Reading an antibody interface on a polyketide synthase carrier domain

The surface this antibody Fv covers is a patch of helix and loop, largely hydrophobic with two acidic side chains, on the carrier domain of highly reducing polyketide synthase 19 from Pyricularia oryzae. Structures and binding effects alike are computed predictions, not measurements.

Target: AVAAQALELVADKFSNLVLVPRDRLDLLRPLSDVGVDSMLAAEFRGWIYQQLKVNVPYLTMLASTTTLTMLSELIAGKL

Starting design: VH: QVQLKQSGPGLVQPSQSLSITCTVSGFSLTSYAVHWVRQSPGKGLEWLGVIKSDGDTEYNTPFTSRLSINKDNSKSQVFFKMNSLQSNDTAIYYCARGEKIAVYILDYWGQGTLVTVSA VL: DILLTQSPVILSVSPGERVSFSCRASQSVDVFLHWYQQRTNGSPRLLIKYIRELVSGIPSRFSGSGSGTDFTLSINSVESEDIADYYCQQHYTDVVTFGAGTKLELK

A model of the two together, with the target as the first chain:
């Protein structure tokens, strides 16, 4: 439930940041493949901290293995 | 290389306790969770609980009153104890490692311990 | 608890055939659906995580697909070493559950 709830929240926010409808996001594709740059990564990371009080390392946001699903698991482990 | 090795099989009398030790190598118990899953002909694979890297435990609801999972990080050992066994507790019991981030994905499994509860 | 219903109970195929295993969830499990293989006298072995992500070291003849409540594991050309039981698993809730399994056997 925690990972699933986290996924819903971060996917909704990410949808707004990259202007892709929520139902067209690929939750299993790396964020870097969707075109996340350093500014977008910083904004998303800041929002996660402000909303969830979880500090996601900046380099994690940019890693080629990081997906919205992976973020949900990482957030769930820190809550 | 990652290994989970379980103590050997047991014959348990009804109402007695079961204890299994899972000794791990190739990873640290301070970094990874260890789960317990049993397998029986009647109920298939059944998740019993987990001890997380920080020592927190979660137990599947039917087992909360009789299951205790503990560990010794320095000895790389996880201890499974279940009380009040009955014949329907006859199963193969496994310990399994959770992935580092996705804790509920079980990437390496022990060899299993056959536990028979006599009638 | 989320019930995972696997069908069929037994699949009998010839070597080289394509085979598919079905797993249906009693409610949406989103992406939190994984597959395991268990050979006779062996322990479960993780094959696929998050519906379709092949685990390192697993042959490319294995694939996964599906969404929400309806999931499929496929082997595009069955080999003798694939004789095993196959299980789906979810962790959408904090209570992990497994399907009852599908047995793959050769004719």
């Amino acid at each position: 439930a925690v990972a699933a709830q986290a996924l819903e929240l971060v996917a909704d926010k990410f949808s707004n940041l990259v202007l892709v409808p929520r139902d067209r996001l690929d939750l299993l594709r790396p964020l870097s493949d969707v075109g996340v740059d350093s500014m977008l990564a910083a904004e998303f990371r800041g929002w996660i901290y402000q909303q969830l009080k979880v500090n996601v390392p900046y380099l994690t946001m940019l890693a080629s293995t990081t997906t919205l699903t992976m973020l949900s698991e990482l957030i769930a482990g820190k809550l | 290389q990652v290994q989970l090795k379980q103590s050997g099989p047991g014959l348990v009398q009804p109402s007695q306790s079961l204890s299994i030790t899972c000794t791990v190598s190739g990873f640290s118990l301070t970094s990874y969770a260890v789960h317990w899953v049993r397998q029986s002909p009647g109920k298939g694979l059944e998740w019993l609980g987990v001890i997380k890297s920080d020592g927190d435990t979660e137990y599947n609801t039917p087992f909360t009153s009789r299951l205790s999972i503990n560990k010794d990080n320095s000895k790389s050992q996880v201890f499974f104890k279940m009380n009040s066994l009955q014949s329907n507790d006859t199963a193969i019991y496994y310990c399994a490692r959770g992935e580092k981030i996705a804790v509920y994905i079980l990437d390496y499994w022990g060899q299993g311990t056959l536990v028979t509860v006599s009638a | 608890d989320i019930l995972l219903t696997q069908s069929p109970v037994i699949l009998s195929v010839s070597p080289g055939e394509r085979v598919s295993f079905s797993c249906r969830a009693s409610q949406s499990v989103d992406v939190f659906l994984h597959w395991y293989q268990q050979r006779t006298n062996g322990s479960p072995r993780l094959l696929i995580k998050y519906i379709r992500e092949l685990v390192s070291g697993i042959p490319s003849r294995f694939s996964g697909s599906g969404s929400g409540t309806d999931f499929t594991l496929s082997i595009n050309s069955v080999e003798s070493e694939d004789i095993a039981d196959y299980y789906c698993q979810q962790h959408y809730t904090d209570v992990v559950t497994f399907g009852a399994g599908t047995k793959l056997e050769l004719k």

Numbering runs sequentially along each chain. Antibody residues are marked heavy or light, and all others belong to the target. The patch includes helical A3, A4, L7, T69, M70, E73 and L74, and loop residues A1, D26, L27 and L28. The starting design, initially the best so far, meets it with the three light CDR loops and heavy CDR3.

Problem: Is there any binding penalty from light F32S with light D94W?

Solution: Yes, a large predicted one, and the mutant cannot be docked reliably. Light F32 lies against A3, A4 and L7, while light D94 hydrogen-bonds to the backbone of A1. Serine gives up a hydrophobic ring and tryptophan replaces a hydrogen-bond acceptor with bulk; either could be responsible.

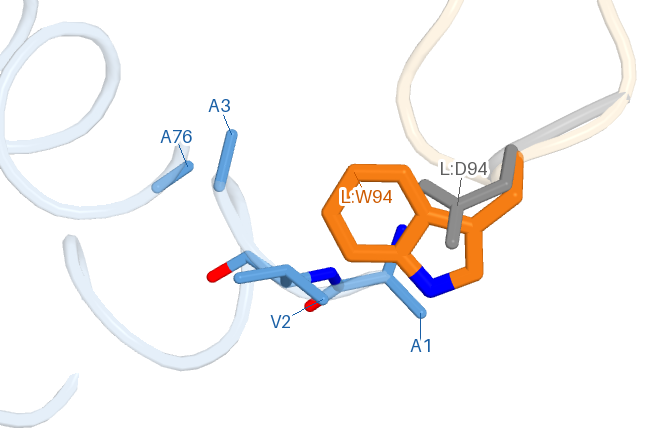
Light D94W, overlaid on the earlier pose near A1, V2 and A3, with the old side chain gray, the new one orange and target residues blue. Each close-up shows one of several predicted models, with close polar atoms joined by dashes; the discussion ignores those that don't recur across predictions.

Problem: Do light F32S and light Y92K leave the target bound more firmly?

Solution: No, far less firmly in the prediction, which finds no dependable placement. Light Y92 rests on A4 and makes a backbone-to-backbone hydrogen bond with A1. Lysine could keep that bond, but the pair strips two aromatic rings from this nonpolar corner.

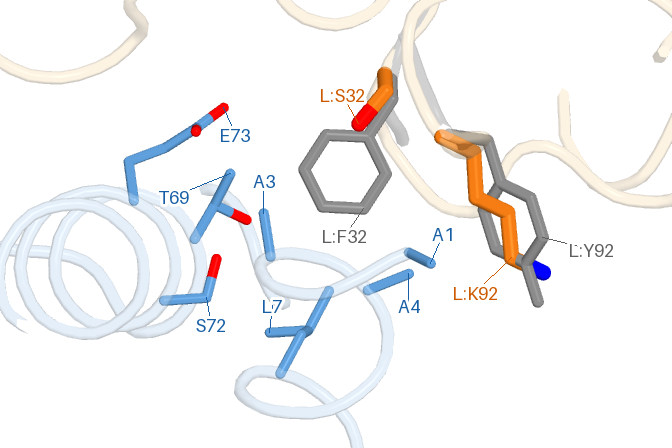
Light F32S and light Y92K, overlaid on the earlier pose near A1, A3, A4 and L7.

Problem: Would light H91Y compromise the hold on the target?

Solution: Yes, the predicted hold is much weaker and the pose uncertain. Light H91, in CDR3, hydrogen-bonds to E73. Tyrosine can donate a hydrogen bond too, but its greater length may suit the space less well.

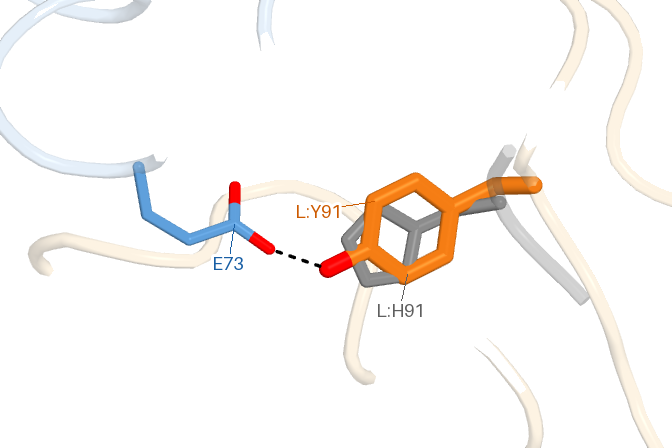
Light H91Y beside E73.

Problem: Is binding worse or better with heavy A102P and light D94F?

Solution: Far worse, as modelled, with no trustworthy arrangement. Heavy A102 sits against E73, and proline would constrain its loop. Phenylalanine cannot make light D94's side-chain bond to A1. The two effects cannot be separated here.

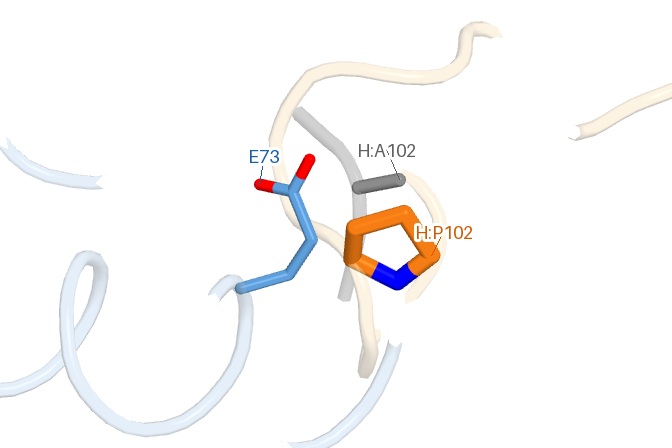
Heavy A102P beside E73.

Problem: Any penalty from heavy I101L with heavy A102F?

Solution: Yes, a severe predicted penalty, leaving the pose unresolved. Heavy I101 nestles against M70, E73 and L74. Leucine keeps its hydrophobicity but changes its branching, while phenylalanine next door may crowd E73.

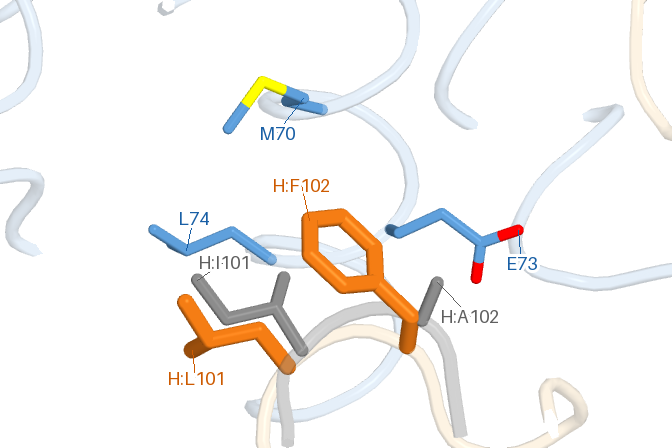
Heavy I101L and heavy A102F near M70, E73 and L74.

Problem: I wonder, does heavy K100E bind the target more firmly than the best design so far?

Solution: No, about as firmly, by prediction. Neither lysine nor glutamate makes lasting contact with the target, which probably explains why even a charge reversal matters so little. The mutation is not kept.

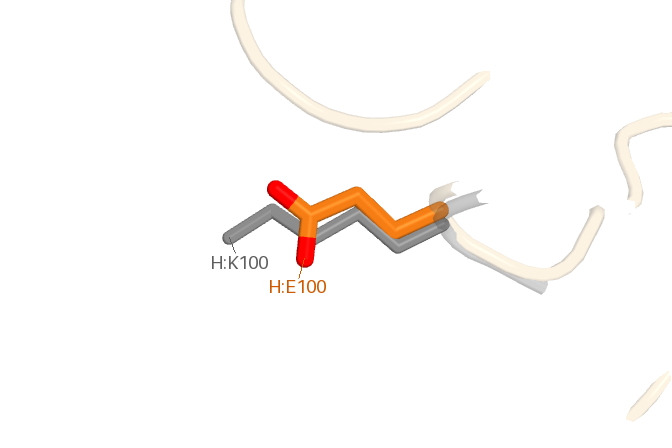
Heavy K100E, with no target residue close enough to draw.

Problem: Would light F32I loosen the grip?

Solution: Yes, the computed grip weakens greatly, and no convincing pose emerges. This mutation stands alone and keeps the position hydrophobic, so A3, A4 and L7 seem to need the broad, flat ring of phenylalanine.

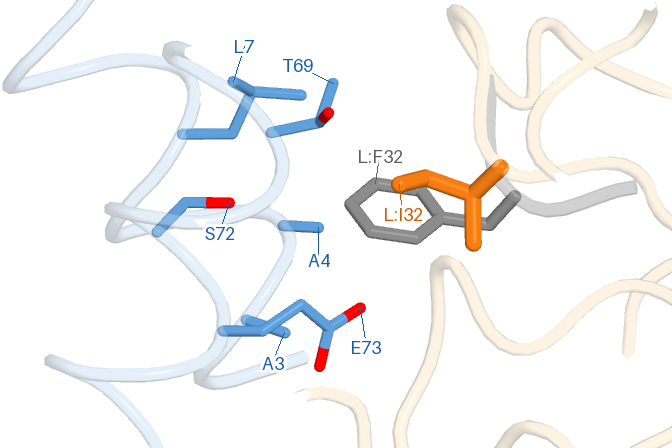
Light F32I near A3, A4 and L7.

Problem: Is binding worse or better with light F32I and light Y50F together?

Solution: Much worse in the model, again without a reliable pose. Light Y50 leans on L28, T69 and E73 and hydrogen-bonds to E73. Phenylalanine lacks its hydroxyl, but light F32I is already damaging alone, so the hydroxyl's worth remains unknown.

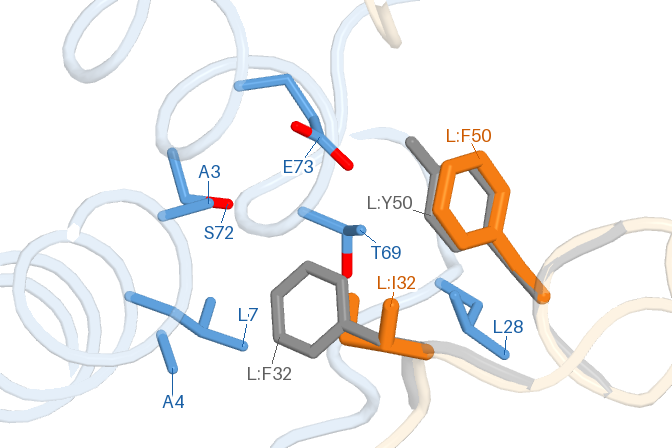
Light Y50F and light F32I, overlaid on the earlier pose near L7, L28, T69 and E73.

Problem: Is there a cost to heavy I101K with light R52H?

Solution: Yes, a large predicted cost, and the docking becomes doubtful. Lysine brings charge to the contact with M70 and L74. Light R52 forms a salt bridge with D26 and touches L28; shorter, mostly neutral histidine is unlikely to keep that bridge. Either change might hurt.

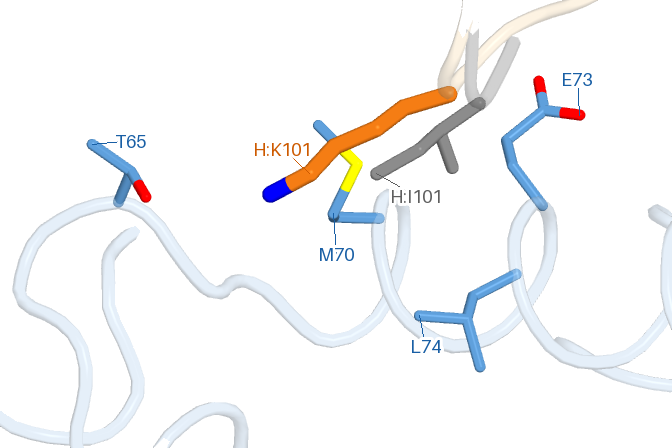
Heavy I101K, overlaid on the earlier pose near M70, E73 and L74.

Problem: Do light D30S and light V55L leave the target more firmly bound?

Solution: Yes, more firmly, the prediction says, and this mutant becomes the best design so far. Light 30 only grazes L7 and L27 before and after, and light 55 has no lasting target contact. The contacts do not explain the gain, though removing a charge beside two leucines may help.

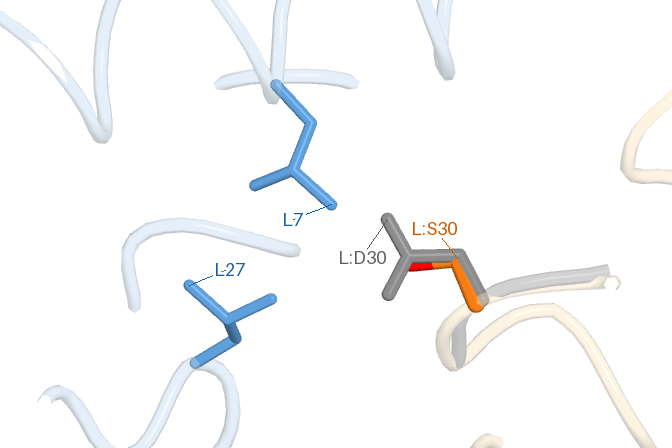
Light D30S near L7 and L27.

Problem: Would light H91Y compromise the hold in this new background?

Solution: Yes, it is predicted to weaken it. This time tyrosine is seen keeping the hydrogen bond to E73 and also pressing against that residue. More contact need not mean a better fit, and compact histidine is preferred in both backgrounds.

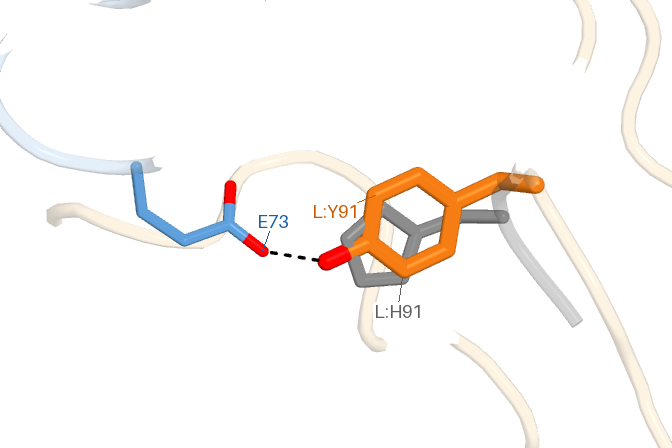
Light H91Y next to E73.

Problem: Is binding worse or better with heavy A102T?

Solution: Worse, as computed. Threonine touches E73 just as alanine does, with no new hydrogen bond. Together with the proline and phenylalanine mutants, this suggests little room to spare there.

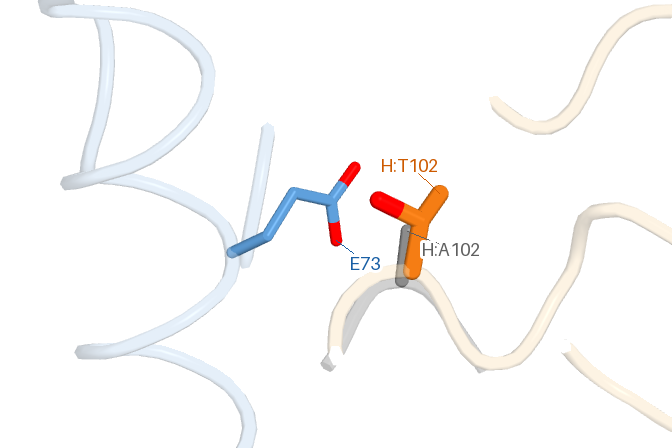
Heavy A102T next to E73.

Problem: Any penalty from heavy E99L with heavy K100T?

Solution: None is predicted, and no bonus either. Neither position steadily touches the target before or after. Heavy I101 firms up its on-and-off contact with M70, and light H91 settles against E73, but to no net benefit, so the pair is dropped.

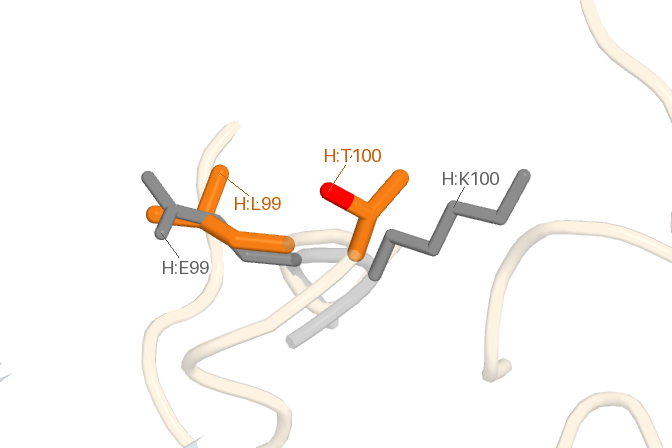
Heavy E99L and heavy K100T, with no target residue close enough to draw.

Problem: I am curious whether light E53L holds the target more firmly than the best design so far.

Solution: Yes, the modelled hold is firmer, and the mutation is carried forward. Glutamate at this CDR2 position has no steady contact, whereas leucine brushes L28, and heavy I101 engages M70. A nonpolar side chain plausibly suits L28, and losing a negative charge may suit a patch containing D26.

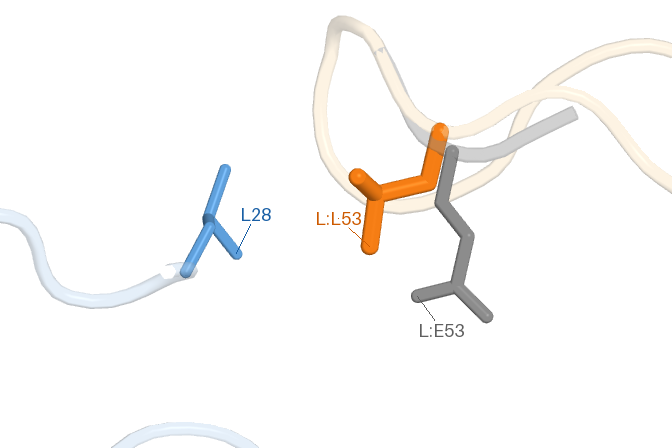
Light E53L near L28.

Problem: Would light Y50K compromise the hold?

Solution: Yes, severely in the prediction, with no credible pose. Lysine might seem a natural partner for E73, but it gives up the ring that covers L28 and T69. Charge apparently cannot replace that fit.

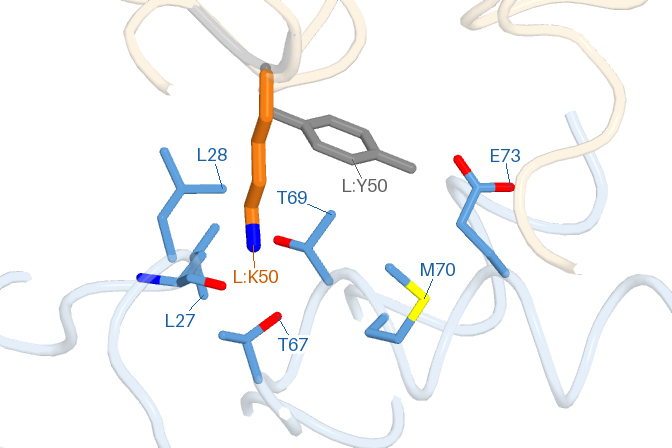
Light Y50K, overlaid on the earlier pose near L28, T69 and E73.

Problem: Is binding worse or better with heavy I101V and light V31L?

Solution: Worse, by prediction. The shorter heavy V101 keeps E73 and L74 but loses M70. Light V31 fits against L27, L28 and T69, and leucine there trades T69 for L7. Light L53 settles closer on L28 without compensating, and neither mutation can be blamed alone.

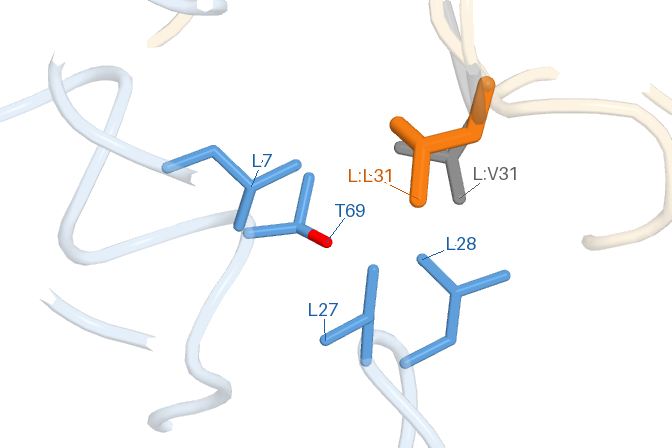
Light V31L near L7, L27, L28 and T69.

Problem: Any penalty from light S30D with light L53E?

Solution: Yes, a large predicted one. With both acids restored, light 53 loses its touch on L28, heavy I101 loses M70, and light 30 skims L27 as well as L7. Light V55L is still present, so it cannot sustain the gains by itself; the acids seem unwelcome beside these leucines.

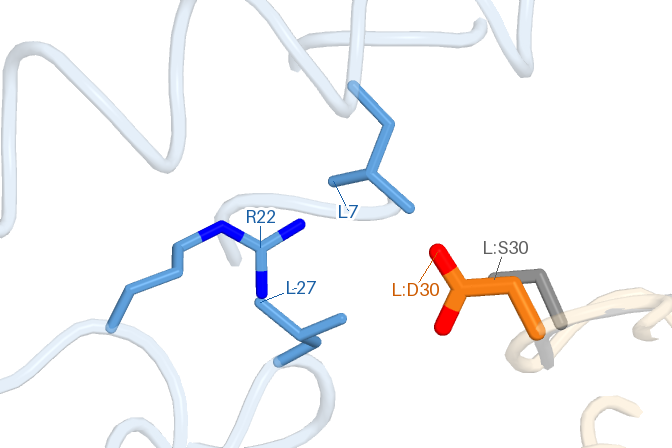
Light S30D near L7, R22 and L27.

Problem: Does light V31A leave the target bound more firmly?

Solution: No, far less firmly, as modelled. Valine's snug contact with L27, L28 and T69 dwindles to a faint touch on the last two. Alanine probably leaves the hollow underfilled.

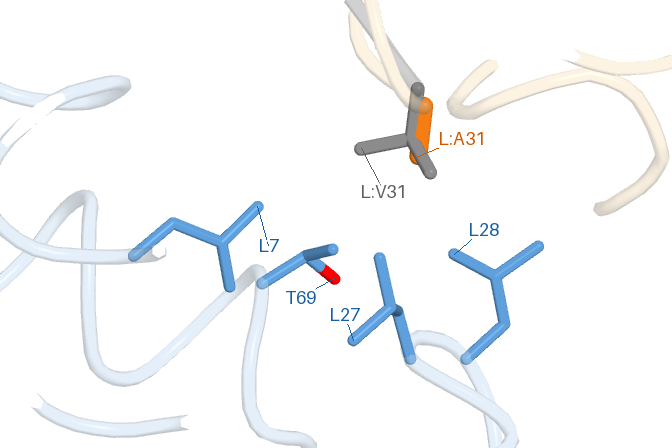
Light V31A near L27, L28 and T69.

The overall best design carries light D30S, E53L and V55L. It is predicted to bind far better than the start, with a confidently modelled interface.

Final design: VH: QVQLKQSGPGLVQPSQSLSITCTVSGFSLTSYAVHWVRQSPGKGLEWLGVIKSDGDTEYNTPFTSRLSINKDNSKSQVFFKMNSLQSNDTAIYYCARGEKIAVYILDYWGQGTLVTVSA VL: DILLTQSPVILSVSPGERVSFSCRASQSVSVFLHWYQQRTNGSPRLLIKYIRLLLSGIPSRFSGSGSGTDFTLSINSVESEDIADYYCQQHYTDVVTFGAGTKLELK

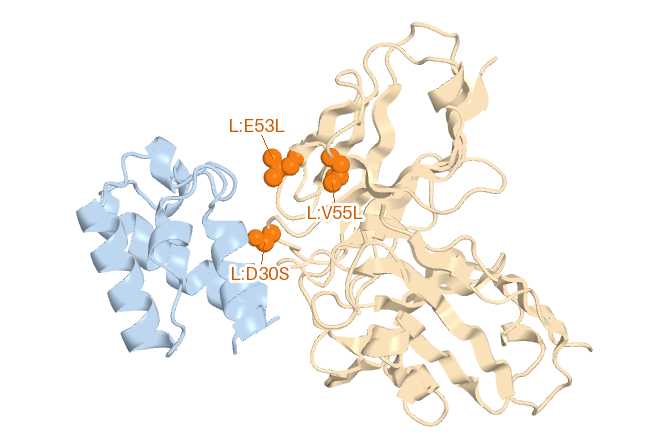
The whole final complex, with the target pale blue, the binder pale orange and side chains that differ from the start as orange spheres.

What does this target want? The predictions favor an aromatic light F32 over A3, A4 and L7, a medium-sized hydrophobic light V31 against L27, L28 and T69, and heavy I101 reaching M70 and L74. Around E73 they favor hydrogen bonds from light Y50 and H91, with a small heavy A102 alongside. Light R52 keeps its salt bridge to D26 and light Y92 its contacts with A1 and A4, though neither is changed on its own.

At the rim they favor uncharged residues: leucine at light 53 and, less certainly, serine at light 30. Heavy 99 and 100 appear tolerant. The things to avoid are acids beside the target's leucines, smaller side chains at light 31 and 32, larger ones at light 91 and heavy 102, and lysine in place of the ring at light 50.